# Substitutions in a minibinder against a bacterial flavodoxin family protein

The starting design is an 89-residue helical minibinder, and modelling finds no reliable way to seat it on its target, a bacterial flavodoxin family protein.

Starting design: SKRAAREEIFDMLDDAYDVFRRVARIDDDERFEKALKASMEALLRRFPGKRRLGRLLLLHFGRQFFSARQRKIFLKVYRPFKRRDEAAS

Target: MAILGISGSPKKGGNTDRMIQALLEKSGKETEFVNLSRLKFDPCRGCCHLCASTNMCGIKDGLHPYLALVRDAEALVLGTPYQMGHPTGFMFNFITRLECFHHAHIALLKKPAVLVSAGSQKKEMQLRKGIPRFETMVTHGDQIKPLGHIYYNSQSPPCLRCGEGQNCKVGGYWKYVVDRDEDFLNKTEVSTDLIKSWEDDPELVEEVDLYGTILKEM

Here is the predicted structure of the unmutated complex.
């Protein structure tokens, strides 16, 4: 298996998942995809002595089989939406389990990865928050080599699903999508019908084509 | 070899990233445009077997690092550059 795609999205089949899957498809290589929310697994427990000599985690949970795939893949595609300006808890817990790979030896040194992230805020805002946080998570310790980082402003905060979004002046939809424009909010029915797809954004399609082509040519 | 091809891709990505990041720091429009043209030519010349990928990387990093003002200059330069490069291949 040449490329492993891993999603930290709590929602299966959402924009993050589909962007990862499009990169894997464009690569034309043997691939596997997993959404971490489908797995039952724990974060690293800090035991260290159980993994240091083998560079493999001793915790035998739903994530364990995928750790060998991470080690052996020629490249990774790692994708996550942002929660609170940070990768999801699923993605973060997964990254902590990679601790096993940088004891005495850095098993993932320079392993190529395409990073994918999504949020409801403009990229300029995320350049100070989620984007560098995600990049640091994969480069610190394990020294994975990011080939690039695709950020999609999905404009799809939880407000679209919560049932209170039409009258809310607290949530992310009001603040970051509507940009506090009351006239715009009043003209728009807040619902899941407003959820956008990355496939309709020509710049995102072009970025996915670029990084998929890079994965193909490796 | 797989290793040699992978290392060429790494070099290409690093070169394009570093060069355009530095070009983006040039405040003078005339100097920016001159450096931009030289950088685009140098990248594609260094990686002649991957010209299409090189052009895509230039477009991507230009959008990533350049201000709105710089992007206008970049696209004005890039479109004729792309056409000439495609015609030559």
């Amino acid at each position: 298996m040449a490329i492993l795609g891993i999603s930290g999205s709590p929602k299966k089949g959402g924009n993050t998942d589909r962007m990862i899957q499009a990169l894997l498809e464009k690569s034309g290589k043997e691939t596997e995809f997993v959404n971490l929310s489908r797995l039952k697994f724990d974060p690293c427990r800090g035991c260290c002595h159980l993994c240091a000599s083998t560079n493999m985690c001793g915790i035998k949970d739903g994530l364990h089989p995928y750790l060998a795939l991470v080690r052996d893949a020629e490249a990774l595609v790692l994708g996550t939406p942002y929660q609170m300006g940070h990768p999801t808890g699923f993605m973060f817990n997964f990254i902590t389990r990679l601790e096993c790979f940088h004891h005495a030896h850095i098993a993932l040194l320079k392993k190529p990865a395409v990073l994918v992230s999504a949020g409801s805020q403009k990229k300029e805002m995320q350049l100070r928050k989620g984007i560098p946080r995600f990049e640091t998570m994969v480069t610190h310790g394990d020294q994975i080599k990011p080939l690039g980082h695709i950020y999609y402003n999905s404009q799809s905060p939880p407000c679209l699903r919560c049932g209170e979004g039409q009258n809310c002046k607290v949530g992310g939809y009001w603040k970051y999508v509507v940009d506090r424009d009351e006239d715009f909010l009043n003209k728009t029915e807040v619902s899941t019908d407003l959820i956008k797809s990355w496939e309709d954004d020509p710049e995102l399609v072009e970025e996915v084509d670029l990084y998929g082509t890079i994965l193909k040519e490796m | 070899s797989k290793r040699a091809a992978r290392e060429e891709i790494f070099d290409m990505l690093d070169d394009a990233y570093d060069v355009f990041r530095r070009v983006a720091r040039i405040d003078d429009d005339e100097r920016f445009e001159k450096a931009l043209k030289a950088s685009m030519e140098a990248l594609l010349r260094r990686f002649p077997g991957k010209r299409r990928l090189g052009r895509l990387l230039l477009l991507h990093f230009g959008r990533q690092f350049f201000s709105a003002r710089q992007r206008k200059i970049f696209l004005k330069v890039y479109r004729p550059f792309k056409r000439r490069d495609e015609a030559a291949s």

All structures and binding outcomes here are computed, not measured. Each candidate is built on the incumbent, the best design so far, and compared with it. Substitutions always refer to binder residues.

## Candidate 1

F10L/D14S changes helix 1, and G49S/K50R changes a loop. With the starting pose unsettled, none of these residues has a known partner. Do the four substitutions together leave predicted affinity intact?

Result: No, predicted affinity drops. The pose remains unresolved, so contacts offer no explanation.

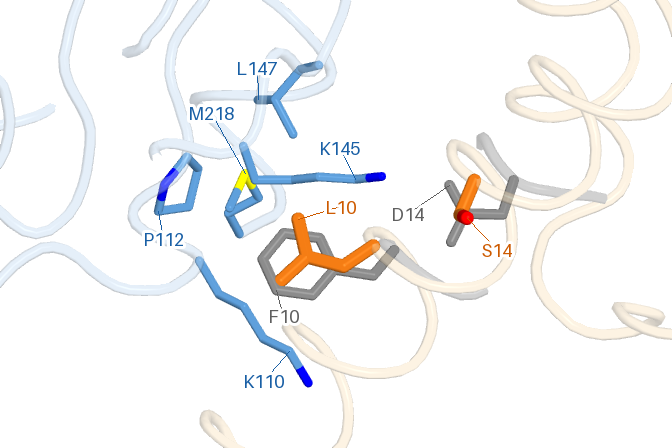
F10L and D14S near target Pro112, Lys145 and Leu147, with old side chains gray, new ones orange and target residues blue. Only one of the repeated predictions is pictured each time, with dashes for its possible hydrogen bonds; a bond that most other predictions lack is treated as absent in the text.

## Candidate 2

D29P replaces an aspartate early in helix 2 that has no assignable contacts. Is it correct to say that this variant outperforms the incumbent in predicted binding?

Result: Correct, and it becomes the incumbent. The binder now takes a defined pose, with helices 1 and 3 against the target. Pro29 makes no lasting target contact, so the benefit is probably indirect: proline restricts the backbone and may steady the start of its helix.

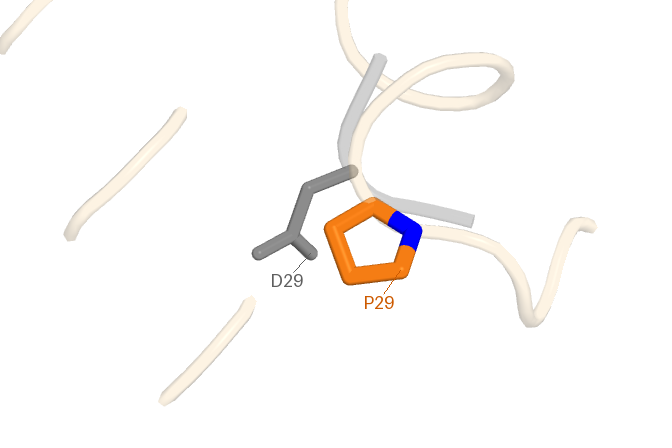
D29P, with no target residue close enough to be drawn.

## Candidate 3

F10L/D14E/L59F/R63Y alters both contacting helices. On helix 1, Phe10 lies against target Pro112, Lys145, Leu147 and Met218, and Asp14 forms a salt bridge with Lys145. On helix 3, Leu59 grazes target Glu206, while Arg63 pairs with that glutamate and rests on Glu203. Does predicted binding survive intact?

Result: No, it weakens greatly, and the modelled pose becomes uncertain. Losing Arg63's charge beside acidic residues could contribute, but the four effects cannot be separated.

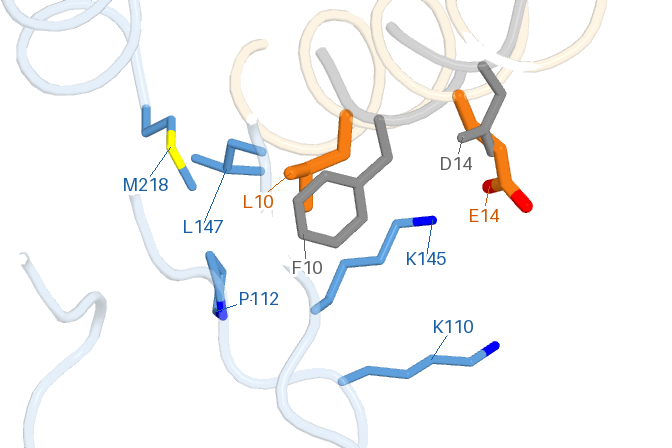
F10L and D14E near target Pro112, Lys145, Leu147 and Met218.

## Candidate 4

R6M/F10M/L13G/R63E changes Phe10 and Arg63 along with two more helix 1 residues: Arg6, which leans on target Pro112 and Met218, and Leu13, which meets target Leu147. How does this set alter the predicted interaction?

Result: It is greatly diminished, and no dependable pose remains. Glycine removes a packing side chain and tends to loosen helices, while Glu63 brings negative charge toward target glutamates. Either could plausibly hurt.

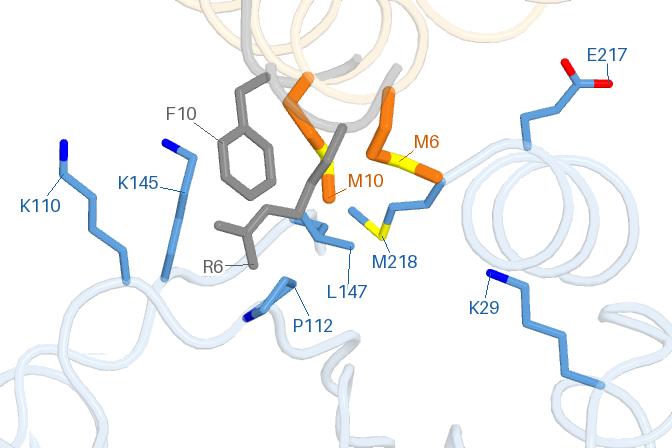
F10M and R6M, with the variant laid onto the earlier design's pose, near target Pro112, Leu147 and Met218.

## Candidate 5

R6P replaces only the helix 1 arginine that touches target Pro112 and Met218. Would the binder be expected to bind better or worse?

Result: Much worse, with no clear pose. Proline cannot match arginine's reach and lacks the backbone NH used in helical hydrogen bonding, so it may both remove contacts and distort the helix.

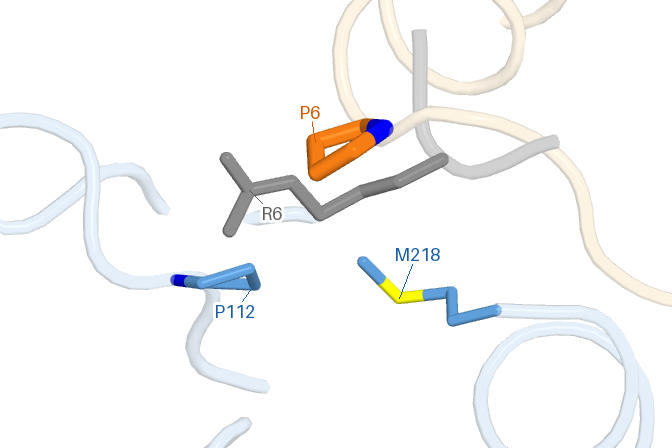
R6P beside target Pro112 and Met218.

## Candidate 6

H60M changes a helix 3 histidine that nestles against target Glu207, Leu210 and Tyr211 and hydrogen-bonds to the tyrosine. Is it true that predicted binding would be unaffected?

Result: No, it drops sharply, and the model no longer places the binder reliably. Methionine offers greasy surface but neither a flat ring nor a comparable hydrogen bond, which suggests that this site needs histidine's shape or polarity.

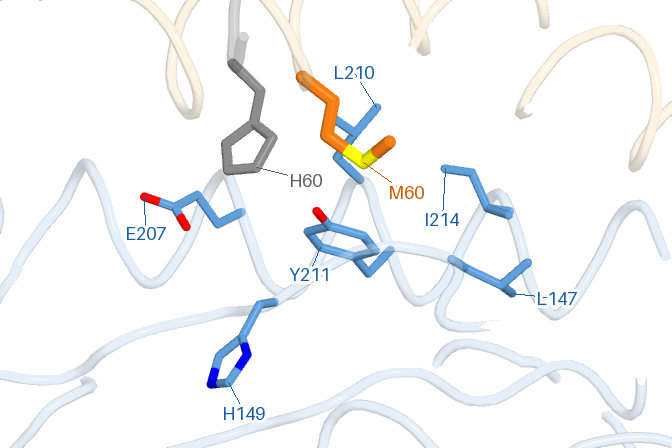
H60M among target Glu207, Leu210 and Tyr211.

## Candidate 7

I9L/L13R/L53F/L57V changes four hydrophobic residues. On helix 1, Ile9 contacts target Glu217 and Met218, and Leu13 contacts Leu147. On helix 3, Leu53 sits on target Thr213 and Ile214, and Leu57 brushes Leu210 and Tyr211. Do these substitutions leave predicted affinity intact?

Result: No, it falls steeply and the pose is in doubt. Arg13 puts a charge on a largely nonpolar patch and the others reshape the packing, though no single cause is isolated.

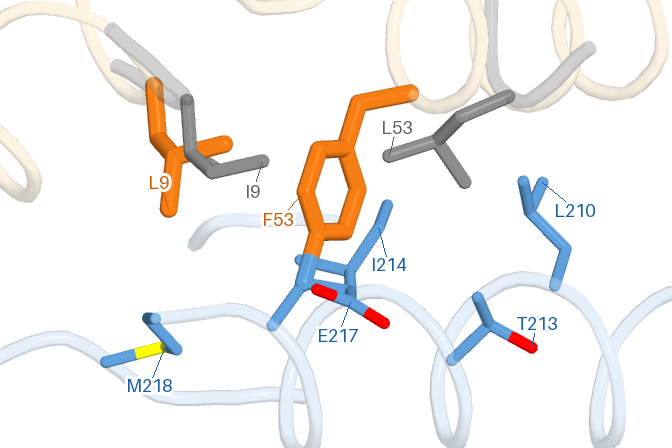
L53F and I9L near target Thr213, Ile214, Glu217 and Met218.

## Candidate 8

L53I moves the branch point of the helix 3 side chain resting on target Thr213 and Ile214. Is it correct to say that this variant outperforms the incumbent in predicted binding?

Result: Incorrect; it is on par, and the incumbent stays. Ile53 keeps both partners and adds Glu217. Elsewhere, binder Leu56 settles onto target Leu210 and His60 gains a hydrogen bond to Glu207, while Arg6 loses Met218. Either aliphatic shape apparently serves.

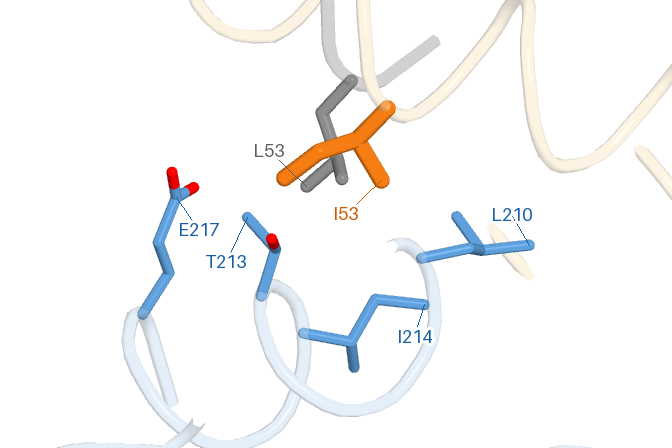
L53I near target Thr213, Ile214 and Glu217.

## Candidate 9

L56R replaces a helix 3 leucine that only skims target Leu210. Does predicted binding survive intact?

Result: Yes, and it improves greatly, making this the incumbent. Arg56 forms salt bridges with target Glu206 and Asp209 and lies along Asp209 and Leu210, while binder Arg63 gives up its bridge to Glu206. Arginine probably suits the site because its hydrocarbon stem covers the leucine as its charged tip reaches two acids.

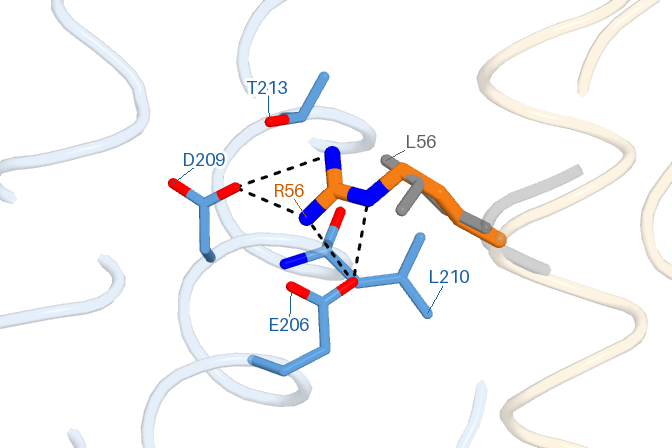
L56R beside target Glu206, Asp209 and Leu210.

## Candidate 10

F10L/Y17H/D27E/S67T changes one contacting residue, Phe10, which now rests on target Pro112 and Leu147. Tyr17 in helix 1 and the loop residues Asp27 and Ser67 have no persistent target partners. How does this set alter the predicted interaction?

Result: It is enhanced, and all four substitutions carry forward. Leu10 only lightly touches Pro112, Leu147 and Met218, and the other three still make no regular contact. The contacts do not explain the gain, and no one substitution can be credited.

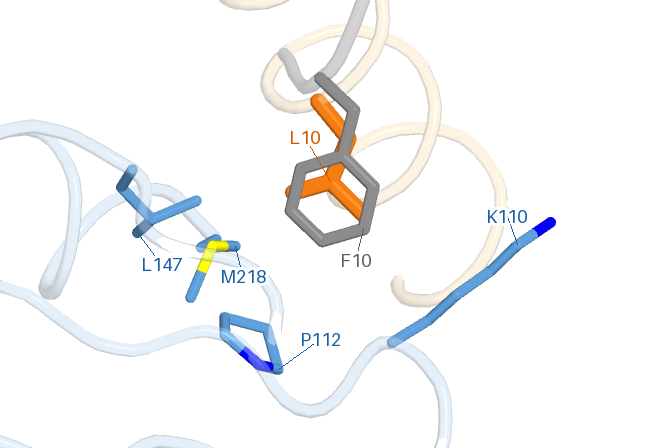
F10L near target Pro112, Leu147 and Met218.

## Candidate 11

Q64L replaces a helix 3 glutamine that lies against target Leu127 and hydrogen-bonds to the backbone of His149. Would the binder be expected to bind better or worse?

Result: Worse. Leu64 keeps the Leu127 contact but has no side-chain amide to bond with the backbone. That lost hydrogen bond is the likely cost.

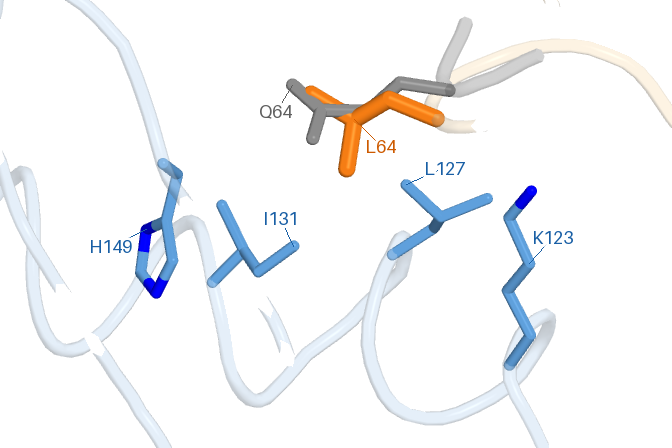
Q64L near target Leu127 and His149.

## Candidate 12

R6H/I9F/L13M/R63K falls mainly on helix 1. In the incumbent, Arg6 hydrogen-bonds to the backbone of target Glu74 and contacts Pro112 and Met218. Ile9 meets Glu217 and Met218, Leu13 meets Leu147 and Ile214, and Arg63 just reaches Glu203. Is it true that predicted binding would be unaffected?

Result: No, it drops sharply. His6 retains only Met218, Phe9 trades Glu217 for Ile214, Met13 keeps both partners and Lys63 has none. Binder Leu10 and Asp14 gain packing, but Leu57 loses target Leu210. The missing Glu74 bond may account for part of the decline.

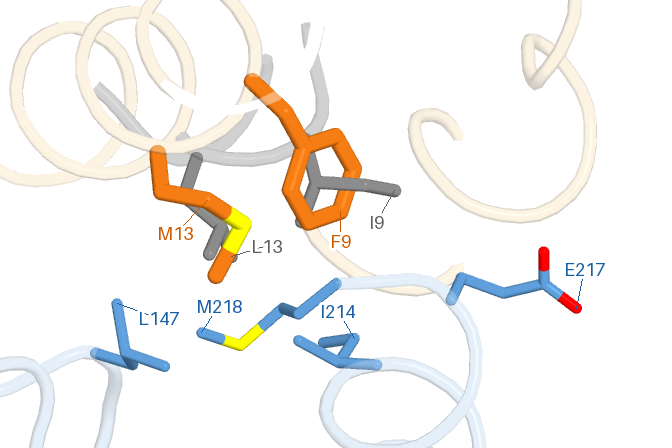
I9F and L13M near target Leu147, Ile214, Glu217 and Met218.

## Candidate 13

L13H puts a polar ring where helix 1 meets target Leu147 and Ile214. Does it leave predicted affinity intact?

Result: No, predicted affinity drops. His13 hydrogen-bonds to Leu147's backbone and packs against Leu147 and Tyr211, but leaves Ile214. Binder Ile9 picks up Ile214, and Leu10 closes on Met218. A new hydrogen bond apparently does not repay the cost of placing a polar group among these nonpolar side chains.

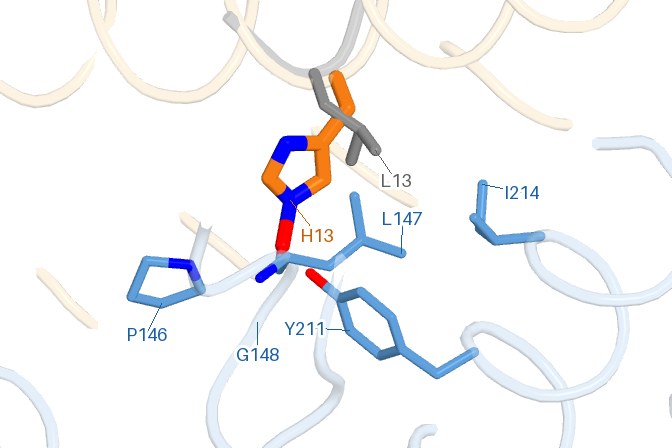
L13H near target Leu147, Tyr211 and Ile214.

## Candidate 14

R71A trims a helix 4 arginine that forms a salt bridge with target Glu124. Is it correct to say that this variant outperforms the incumbent in predicted binding?

Result: Incorrect; performance is about equal, and Arg71 stays. Ala71 makes no sustained contact, so the bridge seems to add little, perhaps because water competes well for these charges.

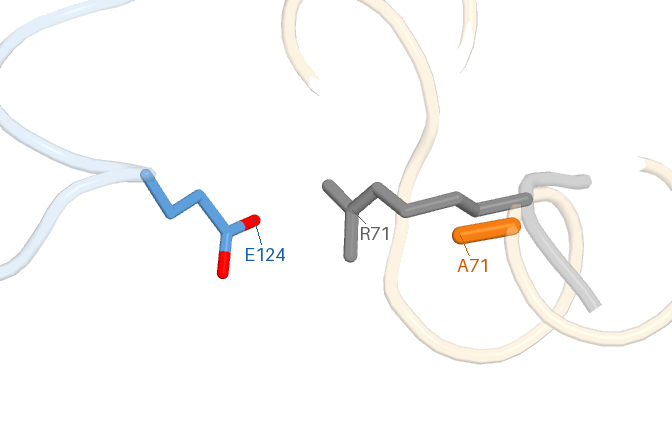
R71A beside target Glu124.

## Candidate 15

R63H replaces the helix 3 arginine that now only brushes target Glu203. Does predicted binding survive intact?

Result: Yes, it is essentially unchanged, and the incumbent stands. His63 grazes target Lys123 and Leu127, and binder Leu10 packs against Met218. With Arg56 engaging Glu206, position 63 probably has little left to contribute.

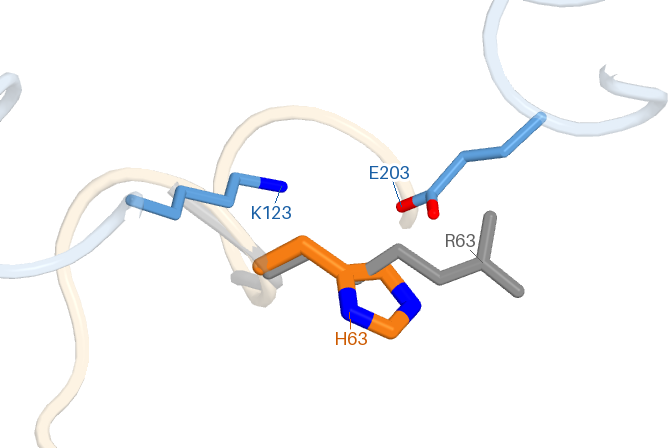
R63H near target Lys123 and Glu203.

## Candidate 16

R6M, on its own, replaces the helix 1 arginine that bonds to target Glu74's backbone and lies against Pro112 and Met218. How does it alter the predicted interaction?

Result: It is diminished. Met6 keeps only Met218, which binder Leu10 also packs against. A long nonpolar chain is apparently insufficient, and arginine's extra reach and hydrogen-bonding tip probably both matter.

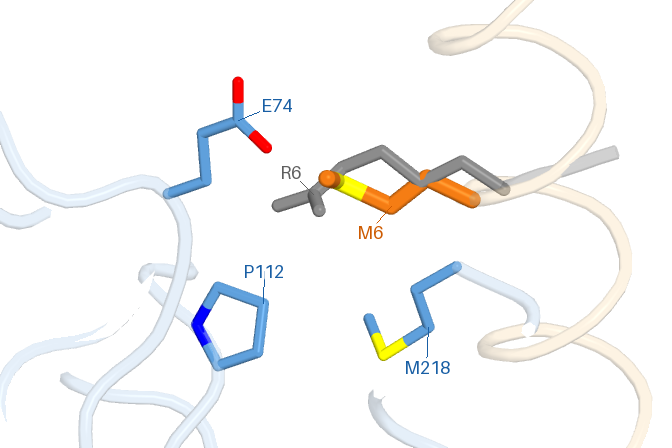
R6M near target Glu74, Pro112 and Met218.

## Candidate 17

R6M/I9F/L10F/F61Y combines that substitution with three enlargements. Ile9 contacts target Glu217 and Met218, Leu10 skims Pro112, Leu147 and Met218, and Phe61 on helix 3 grazes Tyr211. Would the binder be expected to bind better or worse?

Result: Much worse. Met6 again keeps only Met218, and Phe9 trades its partners for Ile214. Phe10 presses more firmly on the residues Leu10 skimmed, and Tyr61 lightly touches Leu147 and Tyr211. Binder Leu53 gains target Thr213, while Leu57 loses Leu210. The decline exceeds that of R6M alone, so the added bulk may disturb the fit between the helices and the target.

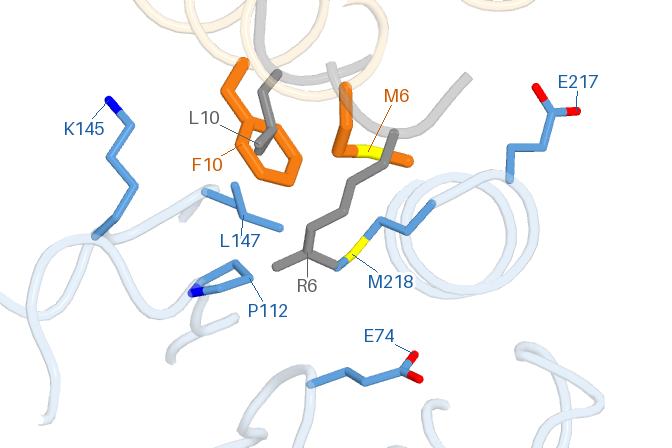
L10F and R6M near target Glu74, Pro112, Leu147 and Met218.

## The best design and what the target wants

The best design is candidate 10, which carries F10L/Y17H/D27E/D29P/L56R/S67T. It has a confidently modelled interface and is predicted to bind far better than the start.

Final design: SKRAAREEILDMLDDAHDVFRRVARIEDPERFEKALKASMEALLRRFPGKRRLGRRLLLHFGRQFFTARQRKIFLKVYRPFKRRDEAAS

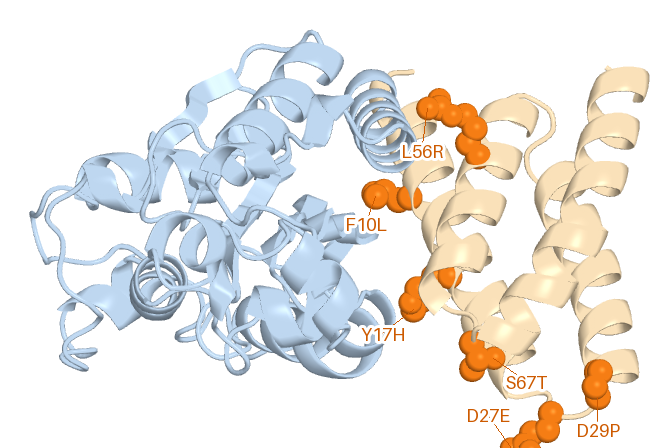
The final complex, with the target pale blue, the binder pale orange and side chains that differ from the start as orange spheres.

The predictions favor a hydrophobic center bordered by well-placed polar groups. Binder Ile9, Leu13, Leu53 and Leu57 cover target Met218, Leu147, Ile214 and Leu210. Position 13 prefers leucine to histidine, and position 53 accepts leucine or isoleucine.

Around this center, the predictions favor arginine at 56 for target Glu206 and Asp209, histidine at 60 for Tyr211, glutamine at 64 for the His149 backbone, and arginine at 6 for the Glu74 backbone and Pro112. Proline at 29 appears to help from outside the interface. Binder Asp14 and Lys50 pair with target Lys145 and Glu217, though neither is tested alone. Arg71 and, once Arg56 is present, Arg63 appear replaceable.

The predictions argue against proline at 6, nonpolar replacements for the hydrogen-bonding residues at 6, 60 and 64, and polar groups at 13. Extra aromatic bulk in the center also looks unfavorable, although that evidence comes only from combined substitutions.